# Substitutions in a minibinder against a Verrucomicrobiota thioesterase

The target is a thioesterase from Verrucomicrobiota.

Target sequence: MNLRNQVESFLRDKIPLATAMGVRVVTLDPLAIEAPVALNSNHLGTAFGGSINAVATLAGYALLWLALHDDPSVRLVIAESSIRFLRPVRNTIRAVCGRPEESLTTLKSELAAHNRGRIRLRVRVEEGGAPAAEFEGLFVAIRSD

Starting minibinder sequence: MRVEVRREMGEDVDGNPEYVFVADVILPGKENDKGPDPRVRVIARTRDDARDSAIAQVKLMAAL

All structures and binding outcomes described here are computed predictions, not measurements.

## 1. V40N

The predicted effect of V40N on the starting design, which is the first parent, is strongly negative. Val40, in the binder's third strand, only grazes target Ser81, yet with asparagine there the binder cannot be placed reliably on the target. So slight a contact does not explain the loss. Valine favors β-structure much more than asparagine does, so it may help hold this strand in shape.

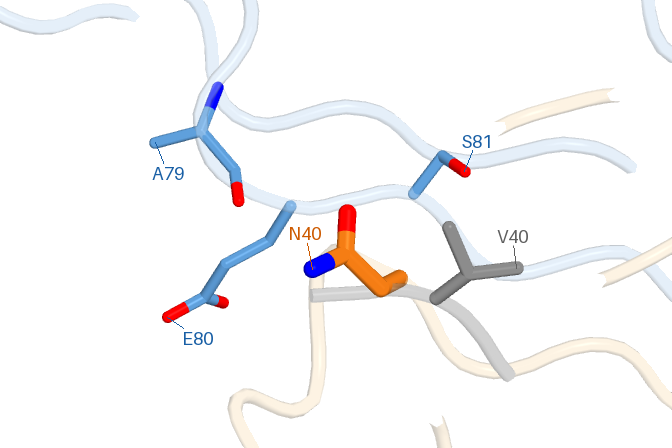
V40N laid onto the parent's pose near target Ala79, Glu80 and Ser81, with the old side chain in gray, the new one in orange and target residues in blue. Dashes in these pictures mark polar contacts in a single prediction; the description keeps to bonds found in a majority of the models.

## 2. L64A

L64A has a negative predicted effect. Leu64, the binder's last residue, rests against Ile15 in a target loop, whereas alanine only brushes target Lys14, Ile15 and Tyr61. A methyl group is probably too short to cover this largely nonpolar patch, and the parent keeps its leucine.

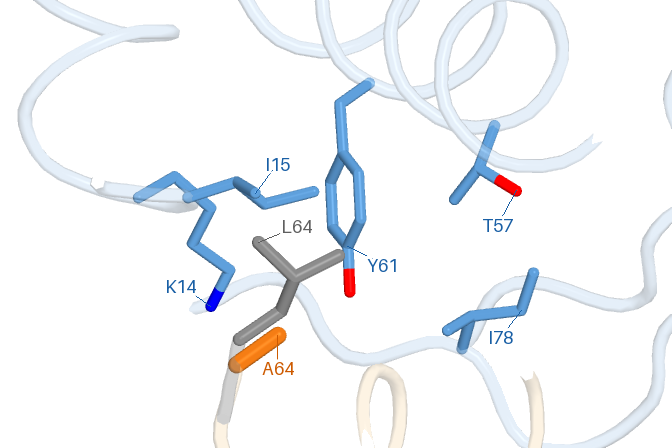
L64A beside target Lys14, Ile15 and Tyr61.

## 3. Q57K

For Q57K, the predicted effect is strongly negative. Gln57, in the binder's helix, lies against target Asn53 and forms hydrogen bonds with target Thr57 and Ser81. The lysine variant yields no dependable complex. An amide can both donate and accept hydrogen bonds, while lysine is longer, positively charged and only a donor, which may suit this polar site poorly.

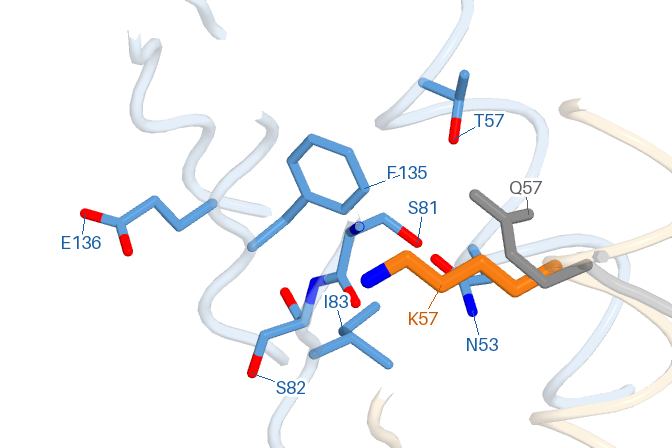
Q57K superimposed on the parent's pose, among target Asn53, Thr57, Ser81 and Phe135.

## 4. K34Y, Q57S and M61L

Together, K34Y, Q57S and M61L give a strongly negative predicted effect. In the parent, loop residue Lys34 has no stable target contact, Gln57 bonds to target Thr57 and Ser81, and Met61 lies across target Ile78, Ala79 and Glu80. The variant's position on the target is uncertain. Serine may be too short to reach glutamine's partners, but no single substitution can be blamed.

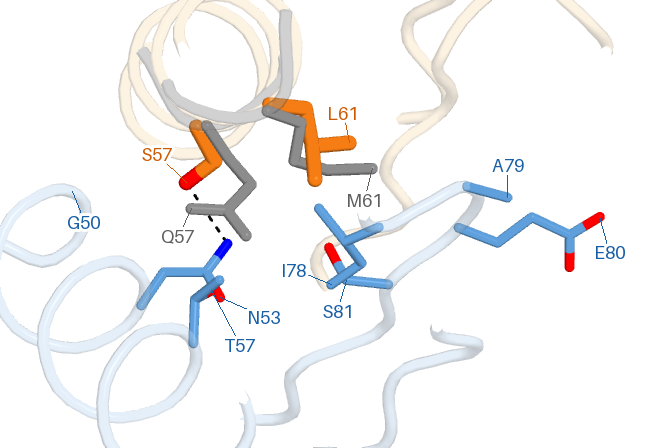
Q57S and M61L with target Asn53, Thr57 and Ile78 through Ser81.

## 5. M61S

The predicted effect of M61S is negative. Met61 extends from the binder's helix over Ile78, Ala79 and Glu80 of a target strand, while serine scarcely reaches Ile78. Binder Ala56 gains a contact with target Phe48, but this apparently does not make up for the loss of a long nonpolar side chain.

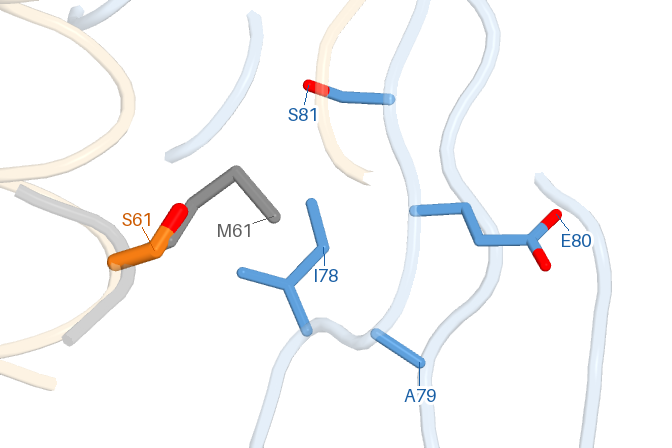
M61S opposite target Ile78, Ala79, Glu80 and Ser81.

## 6. K34E, P36Y and L60N

This round combines K34E, P36Y and L60N, with a strongly negative predicted effect. The parent's Pro36 touches target Ala79 and its Leu60 sits against target Ala54 and Thr57, while its Lys34 has no lasting partner. No credible binding arrangement emerges for the variant. Putting a polar amide in place of Leu60 could be costly, although the two loop substitutions may also contribute.

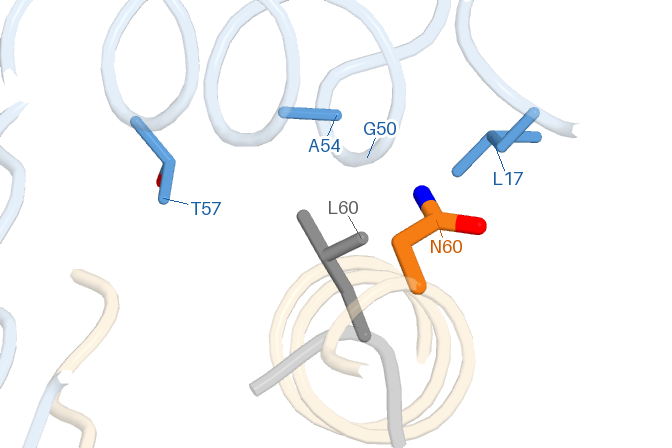
L60N laid onto the parent's pose, facing target Leu17, Gly50, Ala54 and Thr57.

## 7. R41W

R41W produces a strongly negative predicted effect. Arg41, in the binder's third strand, makes backbone hydrogen bonds with target Ser81 and Ile83 and lies alongside target Ser82. With tryptophan, the complex is no longer well defined. Tryptophan offers the same backbone groups, so the cause is presumably its bulky ring or the loss of arginine's charge.

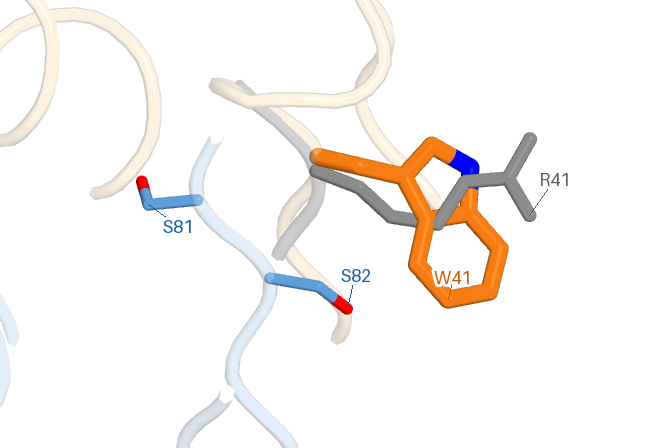
R41W superimposed on the parent's pose next to target Ser81 and Ser82.

## 8. P36I, Q57K and L60F

With P36I, Q57K and L60F, the predicted effect is strongly negative. In the parent, position 36 contacts target Ala79, position 57 the polar site around target Thr57, and position 60 target Ala54 and Thr57. The variant's placement is too uncertain to assign new contacts. Q57K did comparable damage alone in round 3, so this result says little about its companions. The starting design remains the parent.

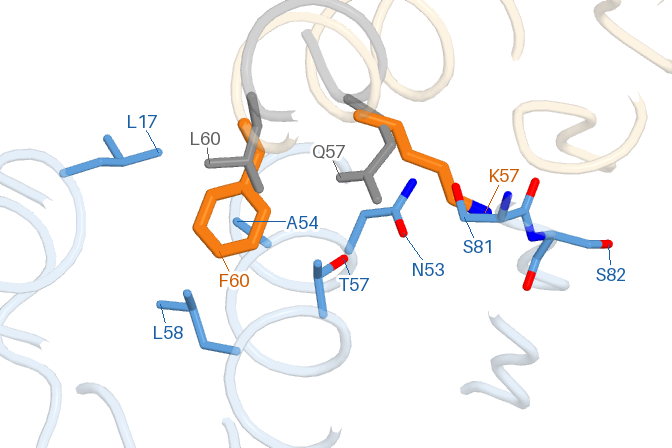
Q57K and L60F laid onto the parent's pose near target Leu17, Asn53, Ala54, Thr57, Leu58 and Ser81.

## 9. L60F

On its own, L60F has a positive predicted effect. Phenylalanine retains leucine's contacts with target Ala54 and Thr57 and also reaches target Leu17 and Leu58, suggesting that the ring fills this hydrophobic surface more completely. Elsewhere, binder Gln57 gains a hydrogen bond to target Asn53, and binder Met61 loses touch with target Ala79. Any such benefit was masked in round 8. The L60F variant becomes the parent.

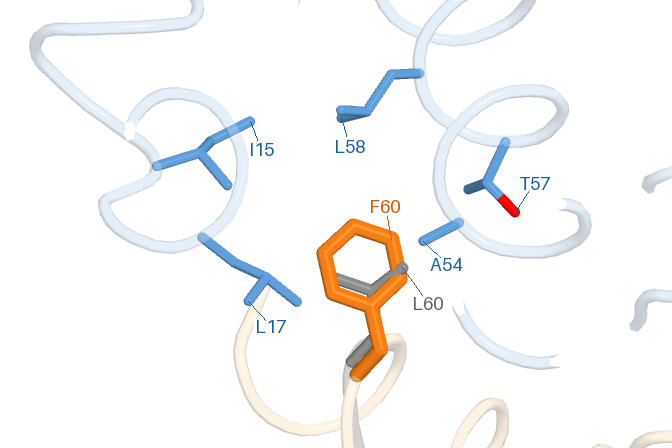
L60F among target Ile15, Leu17, Ala54, Thr57 and Leu58.

## 10. Q57E

In the parent carrying L60F, the predicted effect of Q57E is strongly negative. Binder Gln57 here forms hydrogen bonds with target Asn53, Thr57 and Ser81, whereas the glutamate variant has no reliable placement. Glutamate has nearly the same shape but is charged and cannot donate a side-chain hydrogen bond, a difference that this particular parent seems unable to absorb.

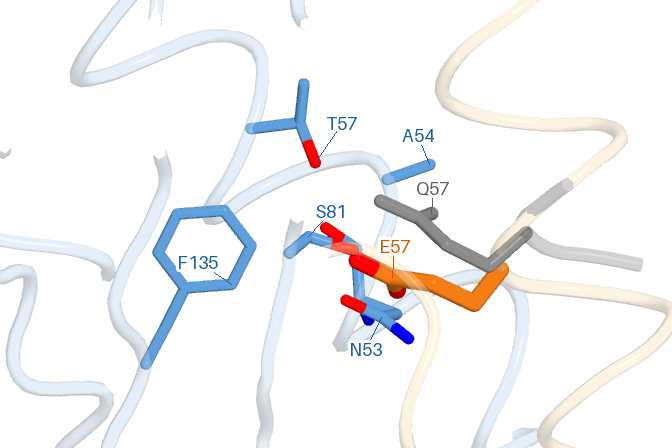
Q57E superimposed on the parent's pose, with target Asn53, Ala54, Thr57, Ser81 and Phe135.

## 11. P38L

P38L gives a positive predicted effect. Pro38, early in the binder's third strand, makes only glancing contact with target Ala79. Leucine settles against that residue, and binder Met61 regains its contact there too. The gain may come from added nonpolar packing or from relieving the strand of proline's backbone constraints. P38L is carried forward with L60F.

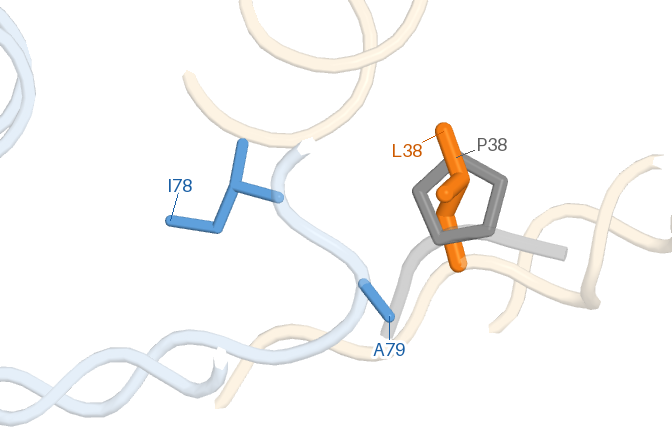
P38L beside target Ile78 and Ala79.

## 12. Q57E

When Q57E is made in the parent carrying both P38L and L60F, its predicted effect is neutral. Like glutamine, glutamate lies against target Asn53 and bonds to target Thr57, but it trades the hydrogen bond with target Ser81 for one to the backbone of target Ala54. Only P38L distinguishes this variant from that of round 10, so Leu38 may steady the interface enough to accommodate the charge. The parent retains Gln57.

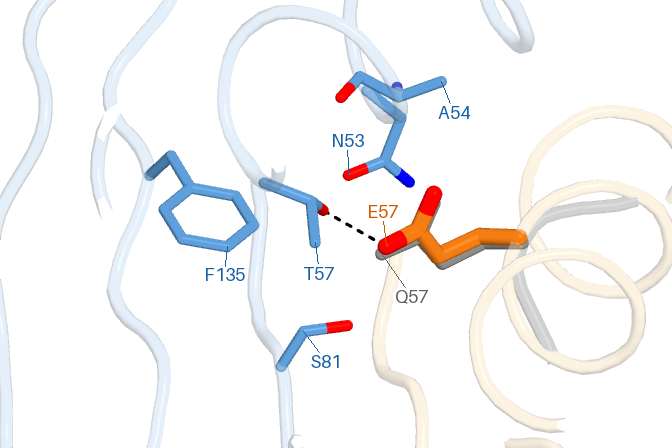
Q57E surrounded by target Asn53, Ala54, Thr57, Ser81 and Phe135.

## 13. R39S

The predicted effect of R39S is negligible. Serine loses arginine's contact with target Glu80 but preserves the backbone hydrogen bonds to target Ala79 and Ser81. This position in the binder's third strand therefore seems to contribute mainly through its backbone. The substitution is not kept.

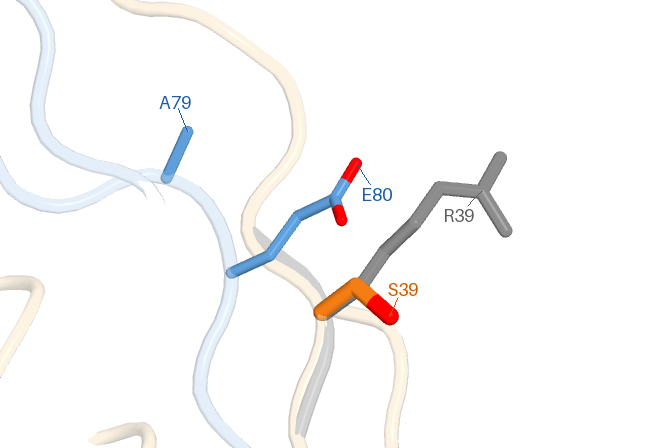
R39S next to target Ala79 and Glu80.

## 14. Y19V, P36I and Q57E

The joint predicted effect of Y19V, P36I and Q57E is positive. Position 19, in the binder's second strand, has no persistent target contact before or after. Binder Ile36 meets target Ala79, as proline did, and binder Glu57 keeps the contact with target Asn53 and the bond to Thr57 but not the bond to Ser81.

Binder Lys34 now rests on target Val77 and binder Leu64 on target Tyr61, while binder Leu38 loses its packing against target Ala79. These shifts suggest a slightly different seating, but the gain cannot be assigned to any one substitution. All three pass into the new parent.

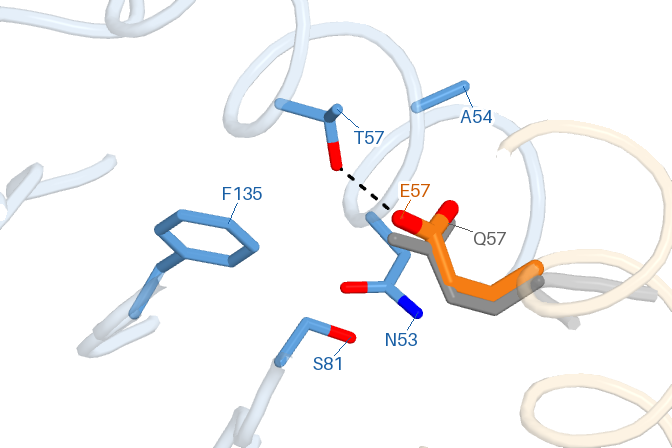
Q57E in the combined variant, with target Asn53, Ala54, Thr57, Ser81 and Phe135.

## 15. E31D

E31D is neutral in its predicted effect. Neither glutamate nor aspartate in this binder loop makes steady contact with the target, so shortening the side chain while keeping its charge probably leaves the interface undisturbed. The parent is unchanged.

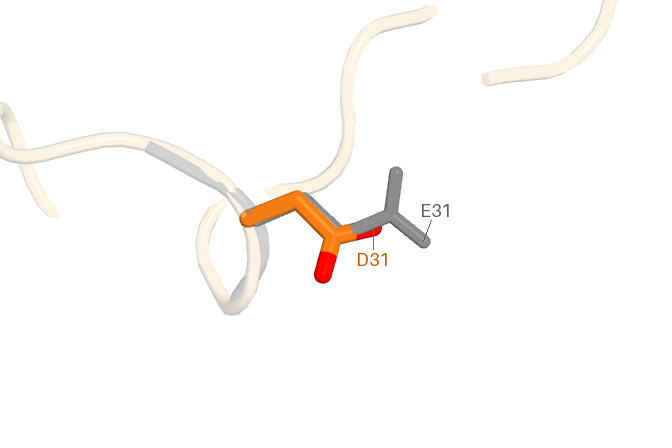
E31D, with no target residue near enough to be drawn.

## 16. R41D

R41D has a strongly negative predicted effect. Aspartate preserves the backbone bonds to target Ser81 and Ile83 and the contact with target Ser82, though binder Leu64 parts from target Tyr61. The contacts hardly explain so large a drop. Taken with R41W, the result suggests that the arginine side chain itself matters, perhaps for its positive charge or flexibility.

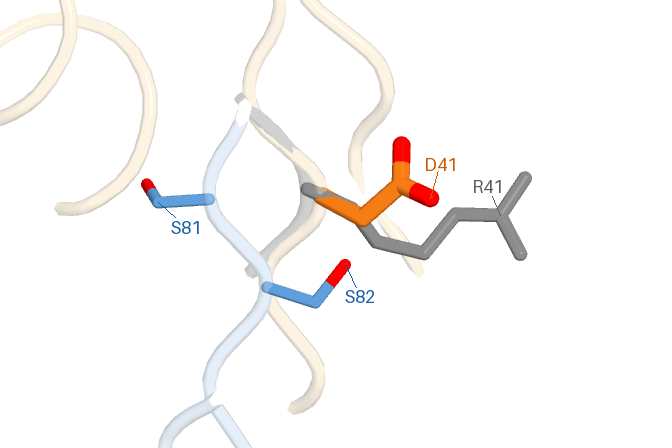
R41D alongside target Ser81 and Ser82.

## 17. E11A

E11A has no appreciable predicted effect. Glu11, in the binder's first strand, forms a hydrogen bond to target Arg84 through its backbone, and alanine does the same. The acidic side chain appears dispensable despite the nearby arginine, and the parent stays as it is.

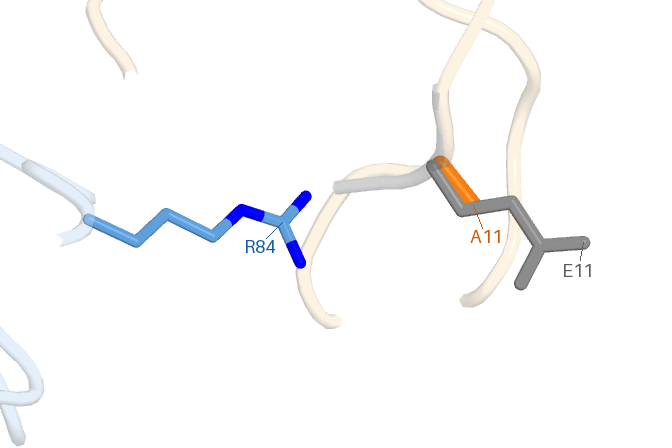
E11A near target Arg84.

## 18. E11D

For E11D, the predicted effect is neutral. Aspartate holds the negative charge closer to the binder's main chain, and the backbone bond to target Arg84 persists. The reach of the charge seems unimportant here, and Glu11 is retained.

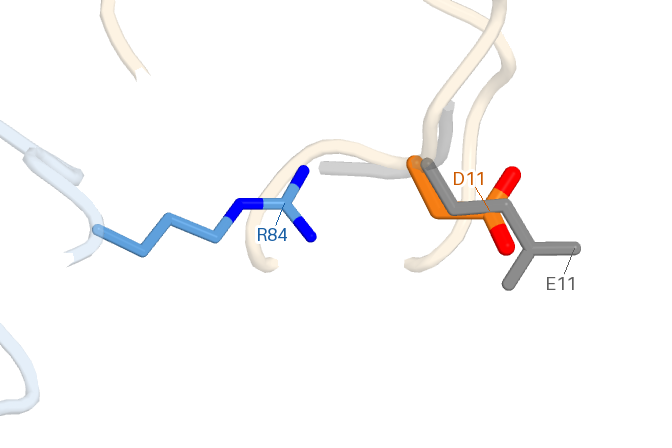
E11D beside target Arg84.

## 19. E11L

The predicted effect of E11L is also neutral, and it is not carried forward. Leucine maintains the backbone bond to target Arg84. Acidic, small and larger nonpolar side chains all fare alike, consistent with an interaction that depends on the binder's main chain.

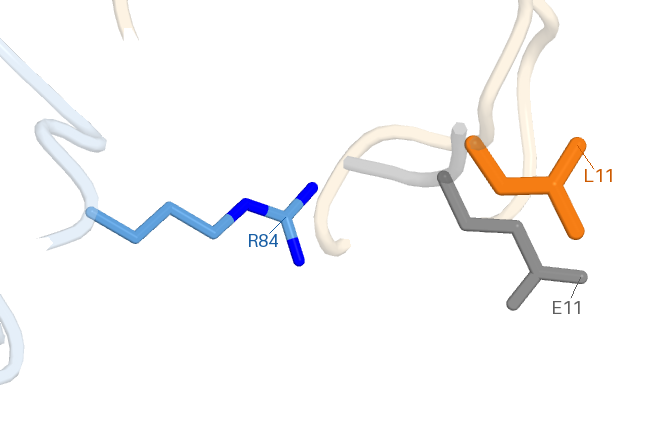
E11L with target Arg84.

## The final design and what the target favors

The best design overall is the variant from round 14, which carries Y19V, P36I, P38L, Q57E and L60F. Their combined predicted effect relative to the start is strongly positive, and the interface is modelled with confidence.

Final sequence: MRVEVRREMGEDVDGNPEVVFVADVILPGKENDKGIDLRVRVIARTRDDARDSAIAEVKFMAAL

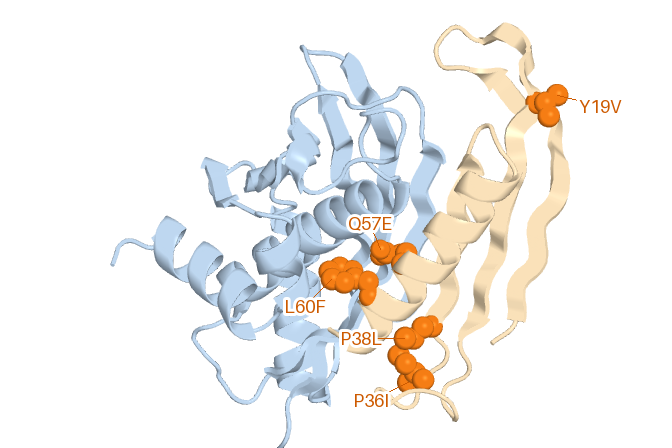
The whole final complex, with the target in pale blue, the binder in pale orange and the side chains that differ from the start as orange spheres.

The predictions favor a binder that pairs a strand with the target's Ala79 to Phe85 segment, through backbone hydrogen bonds from binder positions 39, 41 and 43. Side chains still matter along this strand. Position 39 accepts serine, but position 41 favors arginine over tryptophan or aspartate, position 40 valine over asparagine, and position 38 leucine over proline. Binder Val42, which lies against target Ile83 and Phe85, is untested, as is Ile43. Outside this strand, binder positions 11 and 31 tolerate every substitution tried.

Along the binder's helix and at its tail, the predictions favor substantial nonpolar side chains: phenylalanine at 60 against target Ile15, Leu17, Ala54, Thr57 and Leu58, methionine at 61 over target Ile78 to Glu80, and leucine at 64 against target Ile15 and Tyr61. Binder position 57 suits a hydrogen-bonding partner for target Thr57, either glutamine or, in the variants that also carry Leu38, glutamate. The changes to avoid are lysine at 57, small side chains at 61 or 64, asparagine at 40, and a bulky aromatic or acidic residue at 41.